A lone tryptophan sits among the helices and loops of this site on a plant glutathione S-transferase, in company with other aromatic rings, several methionines and many positively charged side chains. The binder is a nanobody, numbered sequentially along its chain rather than by an antibody scheme.

Target: MAESSELIKLIGAWASPYVMRARIALNLKSLDYEFLQETFGSKSQLLLQSNPVYKKIPVLIHNDKPICESLIIVEYIDEVWSSGPPILPSLPYDRAIARFWAAYLDDKWFPNLRMLRAAAGEARNEATRQLAEGLLLLEDAFVKCSKGKALFGGDEIGYLDIAFGSFLGWLRATEKMNEVKLLDEAKTPGLAKWAESFSSHAAVKGLIPDTDKLIEFAKMIAAKMRS

Starting nanobody: QVQLAESGGGLVQAGGSLRLSCAASGRPIGDYELGWFRQAPGKERDFVAGISALISKTYYADSVKGRFTITRDNYKNTLYLQMDSLKPEDTAVYYCKGIDVEDGDSSGDDVWGQGTLVTVSS

This is the structural model for those sequences.
């Protein structure tokens, strides 16, 4: 018998890179789901009930049971629908490496992208240097992990592709708003090709937010302070 | 979650200057839209100045433009309001406000400090 009928809902928002991680994982497993769009500044009762600890998106609801945290959701999807394309590598060492780089991205690299937007002068220059240094490290990781293929996961999107690629929308928006070049083909040619391959993949297509729409979203949030 | 604590209020003569501080703890202020509000006795809480985390821009109420300057120091995790050319009508309790933005999260939770009193004598 094929998979049983499943009821899958995803609480999220279109601009969230963390929500995008869950959407890519669901797409890779060919799962239908209901997307429940949150309104900025007005958390739904369902969100508050489903994630009372952090009160944050994404939340995956599978058969009325909530699962919270973007990469926990990705791993849950990979484990429950294990007959589909694998997301995490099978070898323990390769899994550890994928998780290491995902943690680096969330804990250190992406916070510097937020810092770049918010800072001026030397703090901005330091954030820019940290981002560029991180991209050089990730270029080396890409060469090692991809083994000559188009993606961190090789021929298919894997865990690290999801963790990193989810930030491409805000990376591009930040480059445009701050008039800086971070993803530089001359310095990180592997990542430049990877970004194109990732963005065009069927599981990702249409999920990376439009750069100008993200910039307008950021302006709307700034205007909320004055109300 | 962030916690905000204002300081630097006090009594000052008209025409004088004062600098308010809003110290944040728990999370980086770079994750927040930040602003200053004030509430005069018997009045509603009014917007004074704001500084965006997402687009690197500052905003001022018309009544304070050219006299007040909002800044932040991400290393000290502190928001500032420099108030120059103070007038008796600037007398109010001044509040620091933060809105959690988290790069497209639905949050938008408001966080307020407890306030600091500024009194401008004529």
């Amino acid at each position: 018998m094929a998979e049983s009928s499943e009821l899958i809902k995803l609480i999220g928002a279109w601009a969230s890179p963390y929500v995008m991680r869950a959407r890519i994982a669901l797409n890779l497993k060919s799962l239908d789901y209901e997307f429940l769009q949150e309104t900025f500044g007005s958390k739904s009762q369902l969100l508050l009930q489903s994630n009372p600890v952090y009160k944050k998106i994404p939340v995956l609801i599978h058969n009325d049971k909530p699962i919270c945290e973007s990469l926990i959701i990705v791993e849950y999807i990979d484990e429950v629908w294990s007959s589909g394309p694998p997301i995490l590598p099978s070898l323990p060492y390769d899994r550890a490496i994928a998780r290491f780089w995902a943690a680096y991205l969330d804990d250190k690299w992406f916070p510097n992208l937020r810092m770049l937007r918010a800072a001026a002068g030397e703090a901005r220059n330091e954030a820019t240097r940290q981002l560029a240094e991180g991209l050089l490290l990730l270029e080396d990781a890409f060469v090692k992990c991809s083994k000559g293929k188009a993606l961190f996961g090789g021929d298919e999107i894997g865990y690290l592709d999801i963790a990193f690629g989810s930030f491409l929308g805000w990376l591009r928006a930040t480059e445009k708003m701050n008039e800086v070049k971070l993803l530089d083909e001359a310095k990180t040619p592997g990542l430049a090709k990877w970004a194109e391959s990732f963005s065009s993949h069927a599981a990702v297509k249409g999920l990376i937010p439009d750069t100008d729409k993200l910039i307008e979203f950021a302006k709307m949030i700034a205007a909320k302070m004055r109300s | 979650q962030v916690q905000l604590a204002e300081s630097g209020g006090g009594l000052v003569q008209a025409g004088g200057s004062l600098r308010l501080s809003c110290a944040a703890s728990g999370r980086p202020i770079g994750d927040y839209e930040l602003g200053w509000f004030r509430q005069a006795p018997g009045k509603e809480r009014d917007f004074v100045a704001g500084i965006s985390a997402l687009i690197s821009k500052t905003y001022y109420a018309d009544s304070v433009k050219g006299r007040f300057t909002i800044t932040r120091d991400n290393y000290k995790n502190t928001l500032y309001l420099q108030m120059d050319s103070l007038k008796p009508e600037d007398t109010a309790v001044y509040y620091c406000k933060g809105i959690d933005v988290e790069d497209g999260d639905s949050s938008g939770d408001d966080v307020w400090g407890q306030g600091t009193l500024v009194t401008v004598s004529s």

Every structure here, and every gain, loss or tie, is a computational estimate rather than a measurement. Each candidate is made from the best design so far, called the reference, and compared with it. At the outset, the binder's CDR2 lies against the target helix bearing A218, I221 and A222, while acidic residues in CDR1 and CDR3 pair with target lysines and arginines.

## Candidate 1: G30→I

Scoring of G30→I against the target places it above the reference in predicted binding. Glycine at this CDR1 position only grazes the target's A118. Isoleucine packs against both A118 and M115, and the binder's I55 gains contact with target M177. A branched hydrocarbon probably suits this spot because it covers nonpolar surface that glycine leaves bare. The candidate becomes the reference.

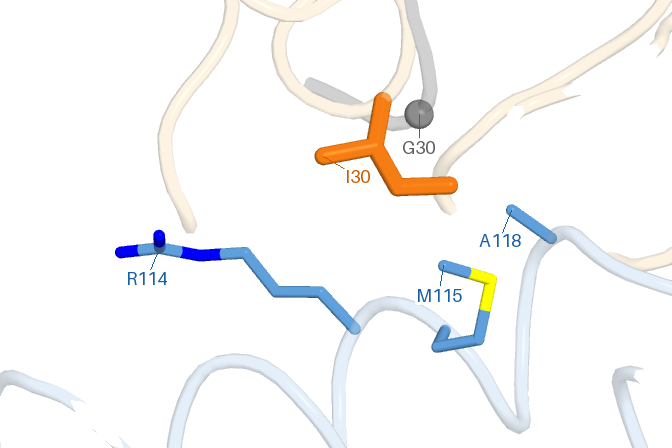
G30→I beside target R114, M115 and A118, with the old side chain in gray, the new one in orange and the target's residues in blue. These views use one predicted model apiece and draw its polar contacts as dashes; the discussion ignores those that don't recur across predictions.

## Candidate 2: G104→R + S106→P

Of the two, the reference and the G104→R + S106→P variant, the better predicted binder is the variant. Both original CDR3 residues make only glancing contacts. Arginine packs against target Y18 and K56 and forms a backbone hydrogen bond with I57, although it brings its positive charge close to K56. Proline rests against target E38, K43, L47 and I57, with a backbone hydrogen bond to G41.

Nearby, the binder's D105 gains a salt bridge to target K43, while its D103 loses one to R117. Fuller packing and a stiffer loop could explain the gain, but neither mutation can be credited alone. Both are carried forward.

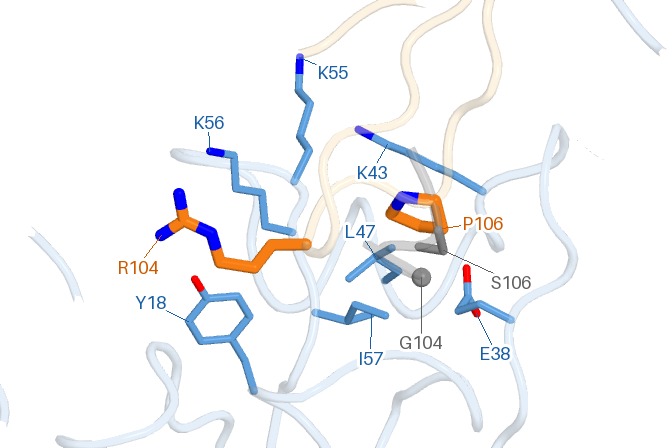
G104→R and S106→P with target Y18, E38, K43, L47, K56 and I57.

## Candidate 3: L34→W + V101→F + D103→F

What L34→W + V101→F + D103→F does to predicted binding is weaken it. Tryptophan in CDR1 hardly reaches target M225, just like the leucine before it. In CDR3, F101 keeps valine's contacts with target F40 and I221 and adds F217. F103 retains the aspartate's packing on target P17 and Y18 and extends to S16, F110 and W170.

Against these additions, the binder's I30 and R72 lose their contacts with target A118. Three bulkier side chains may be hard to accommodate together, but the contacts do not identify a culprit. The reference stands.

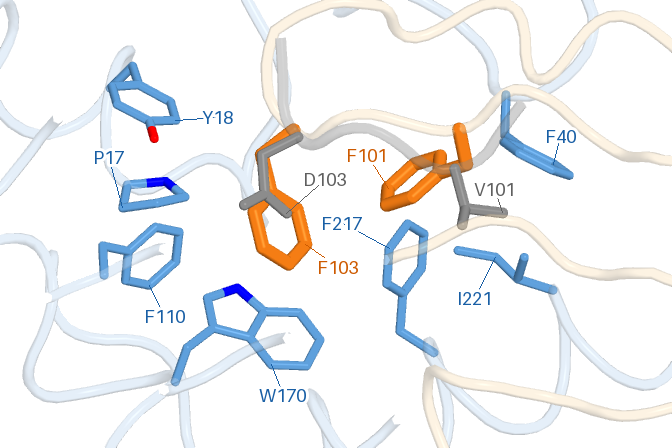
V101→F and D103→F among target P17, Y18, F40, F110, W170, F217 and I221.

## Candidate 4: S56→P

S56→P is predicted to bind more strongly than the reference. In the reference, this CDR2 serine only brushes target R117, A119 and N178. Proline packs against target M177, although the binder's I30 loses contact with target A118 and its I99 with F40. The compact, nonpolar ring suits a methionine neighbor and may also steady the loop. P56 is kept.

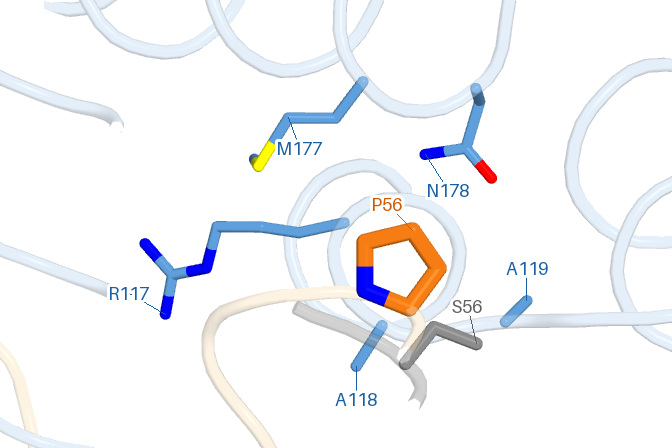
S56→P near target R117, A118, A119, M177 and N178.

## Candidate 5: Y59→F + I99→F + R104→Y

Between the reference and Y59→F + I99→F + R104→Y, the prediction favors the variant. The binder's pose shifts. F59 in CDR2 keeps the contact with target R226 and adds A222, while F99 in CDR3 holds on to target K224 and exchanges M225 for I221.

At binder position 104, tyrosine gives up arginine's backbone bond to target I57 but also removes the like charge beside K56. It packs against target S16, P17, Y18, F110 and W170 and hydrogen-bonds to R117. An aromatic ring with a polar tip is a plausible match for this pocket, though the comparison cannot separate the three mutations. All enter the reference.

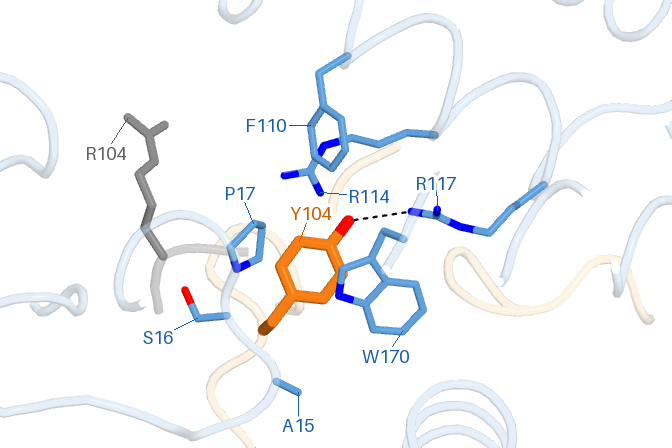
R104→Y with target S16, P17, F110, R117 and W170, the old binder laid onto the new pose.

## Candidate 6: D100→S

D100→S weakens predicted binding. The CDR3 aspartate forms a salt bridge with target K56, whereas serine makes no lasting contact with the target. The binder's F37 and F99 pick up packing on target M225, but other contacts slip. The likeliest cause is the lost charge pair, so D100 stays.

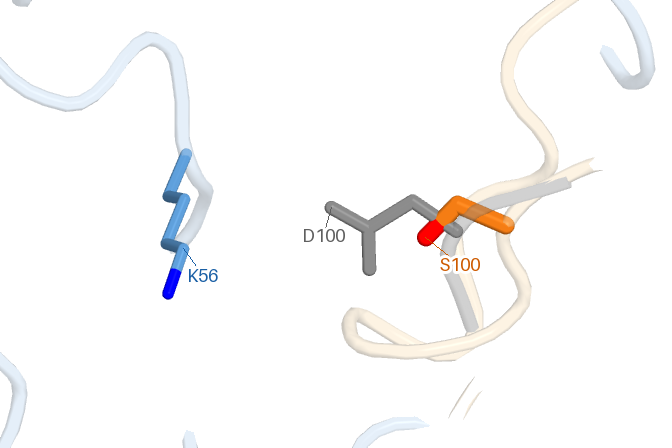
D100→S beside target K56.

## Candidate 7: F59→Y

Scoring of F59→Y places it about level with the reference in predicted binding. Either ring packs against target A222 and R226, and the restored hydroxyl finds no partner on the target. The binder's I55 loses contact with A222 at no evident cost. This reversal suggests that the gain in candidate 5 came mainly from its other mutations. The reference keeps F59.

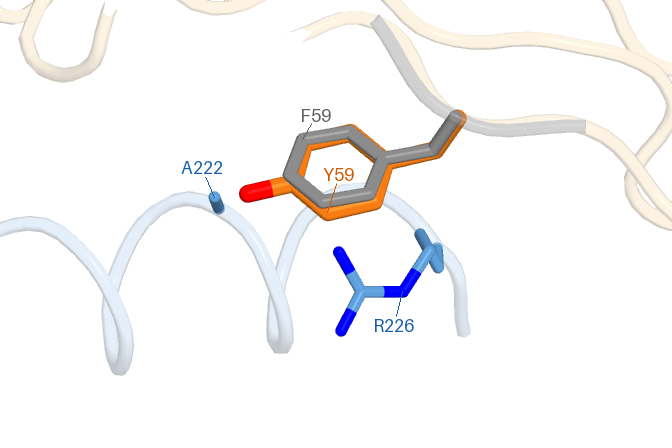
F59→Y against target A222 and R226.

## Candidate 8: P56→L

Of the reference and the P56→L variant, the better predicted binder is the reference. Proline now packs against target R117, M177 and N178. Leucine instead touches A119 and makes a backbone hydrogen bond with R117, while the binder's A53 loses its own bond to that arginine. Since proline outperforms both serine and leucine, its shape and backbone restraint probably matter more than hydrophobicity alone. P56 remains.

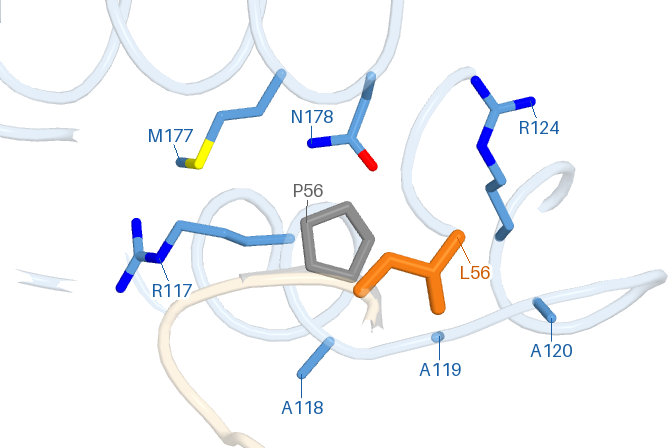
P56→L with target R117, A119, M177 and N178.

## Candidate 9: E102→D

What E102→D does to predicted binding is leave it essentially as it is. The shorter CDR3 acid preserves the salt bridge to target K56 and the backbone hydrogen bond to R114. It also adds a salt bridge to R114, without a discernible benefit. Either acid appears able to serve between these basic residues, and the reference retains E102.

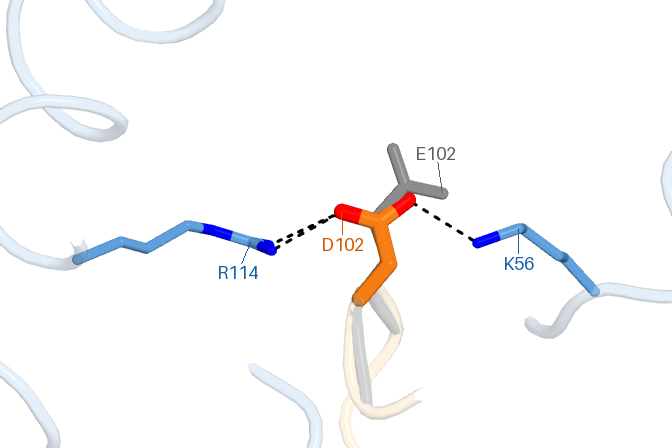
E102→D with target K56 and R114.

## Candidate 10: L54→R + P56→D + D105→K

L54→R + P56→D + D105→K falls far below the reference in predicted binding. No reliable pose emerges, so only the old contacts can guide an explanation. In CDR2, L54 packs against target A218 and I221, and P56 against M177; both mutations put charge where nonpolar side chains fit. In CDR3, D105 pairs with target K43, which lysine would be expected to repel, although it might attract nearby E38. The blame cannot be divided, and none of the three is kept.

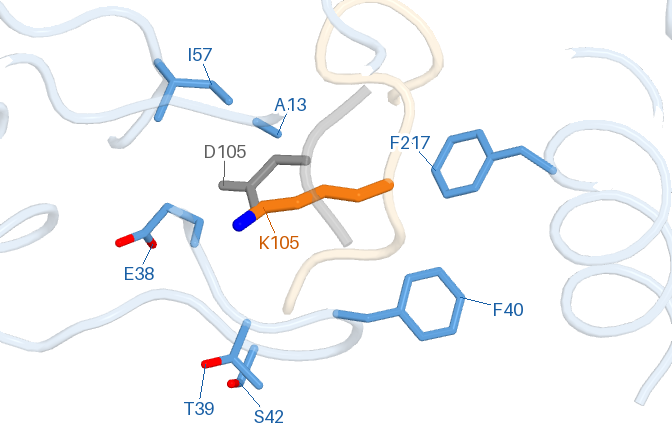
D105→K near target E38, T39, F40, S42 and I57.

## Candidate 11: I55→W + Y104→V

Between the reference and I55→W + Y104→V, the reference is by far the better predicted binder. Tryptophan in CDR2 keeps isoleucine's contacts with target M177, A218 and K219 but loses A222. Valine touches target A15, S16, W170 and F217, yet lacks tyrosine's packing on P17, Y18 and F110 and its hydrogen bond to R117. An underfilled pocket is a plausible cause, though the bulky tryptophan may contribute. Both mutations are dropped.

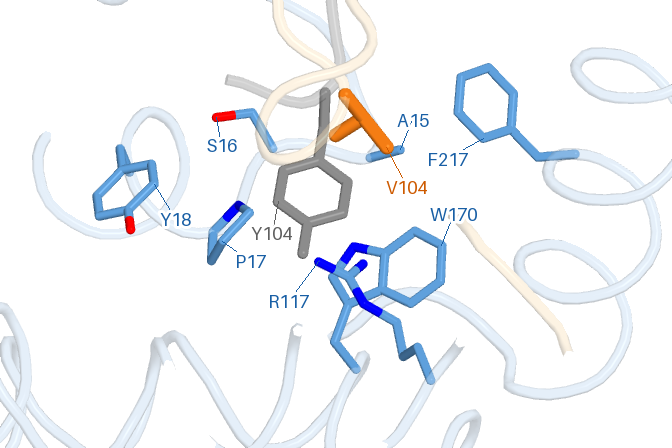
Y104→V among target A15, S16, P17, Y18, R117, W170 and F217.

## Candidate 12: Y104→G

Y104→G sharply weakens predicted binding. Glycine merely skims target A13, A15, I57 and F217, and the ring's packing and hydrogen bond disappear. The binder's D103 gains contact with target F110, evidently a poor substitute. Because this mutation is made alone, it shows that the predicted interface depends heavily on Y104, which stays.

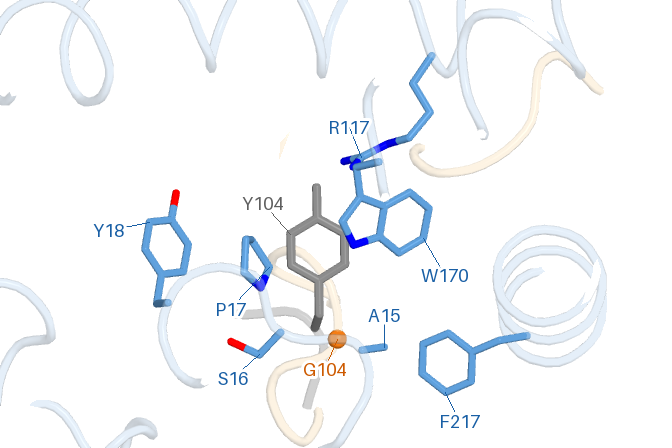
Y104→G with target S16, P17, Y18, R117 and W170.

## Candidate 13: S107→G

Scoring of S107→G places its predicted binding below that of the reference. This CDR3 serine hydrogen-bonds to target E38, and both packs against K43 and bonds to it through the backbone. Glycine makes only faint contact with target G41, S42 and K43. Losing the hydroxyl and loosening the backbone probably release the binder's hold on this target loop. S107 is retained.

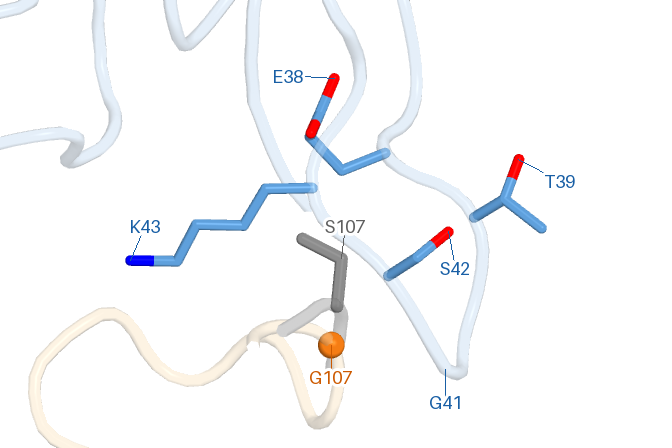
S107→G beside target E38, G41, S42 and K43.

## Candidate 14: F59→D + Y104→R

Of the reference and the F59→D + Y104→R variant, the reference is predicted to bind better. Aspartate trades packing on target A222 and R226 for a salt bridge to R226. Arginine touches target Y18, makes a backbone bond with I57 and pairs with E69, but it sits near the like charge of K56 and abandons F110 and W170. The new salt bridges apparently do not repay the lost aromatic packing, though the cost of each mutation is unresolved. Neither is adopted.

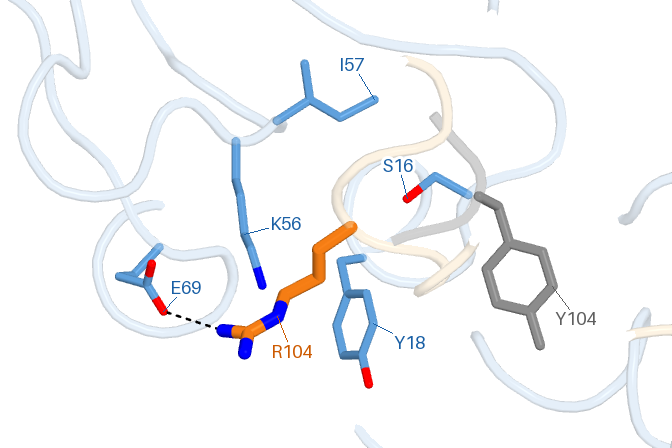
Y104→R with target S16, Y18, K56, I57 and E69, the old binder laid onto the new pose.

## What the predictions favor

The best design overall is candidate 5, which differs from the start by G30→I + S56→P + Y59→F + I99→F + G104→Y + S106→P. It is predicted to bind far better than the starting nanobody, with a confidently modelled interface.

Final nanobody: QVQLAESGGGLVQAGGSLRLSCAASGRPIIDYELGWFRQAPGKERDFVAGISALIPKTFYADSVKGRFTITRDNYKNTLYLQMDSLKPEDTAVYYCKGFDVEDYDPSGDDVWGQGTLVTVSS

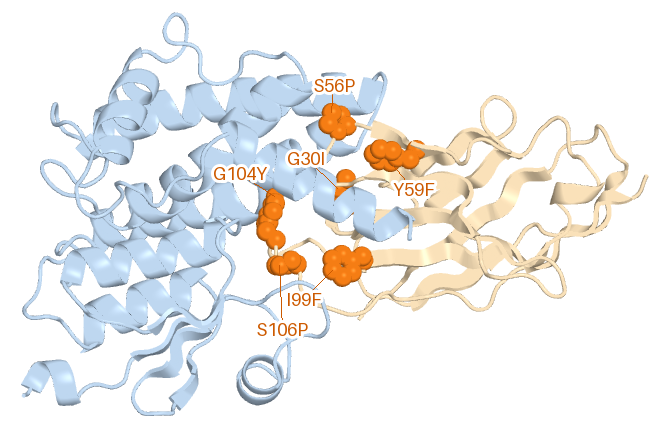
The whole final complex, with the target in pale blue, the binder in pale orange and the side chains that differ from the start as orange spheres.

Above all, the predictions favor tyrosine at binder position 104, filling the target pocket of P17, Y18, F110 and W170 and hydrogen-bonding to R117. Around it they favor well-fitted nonpolar residues: isoleucine at 30 against target M115 and A118, proline at 56 against M177, and either phenylalanine or tyrosine at 59 against A222 and R226. The binder's L54, I55 and F99 cover the helix from target A218 to K224, and its P106 rests by target F40 and F217, although none of these is tested alone.

The polar part of the site favors aspartate at binder position 100 and either acid at 102, both facing target K56, together with serine at 107 for target E38 and K43. The changes to avoid are shrinking Y104, replacing P56 with leucine, and removing the charge of D100 or the side chain of S107. With less certainty, the predictions also discourage adding several bulky rings at once, or placing charges on CDR2's nonpolar face while reversing the charge of D105.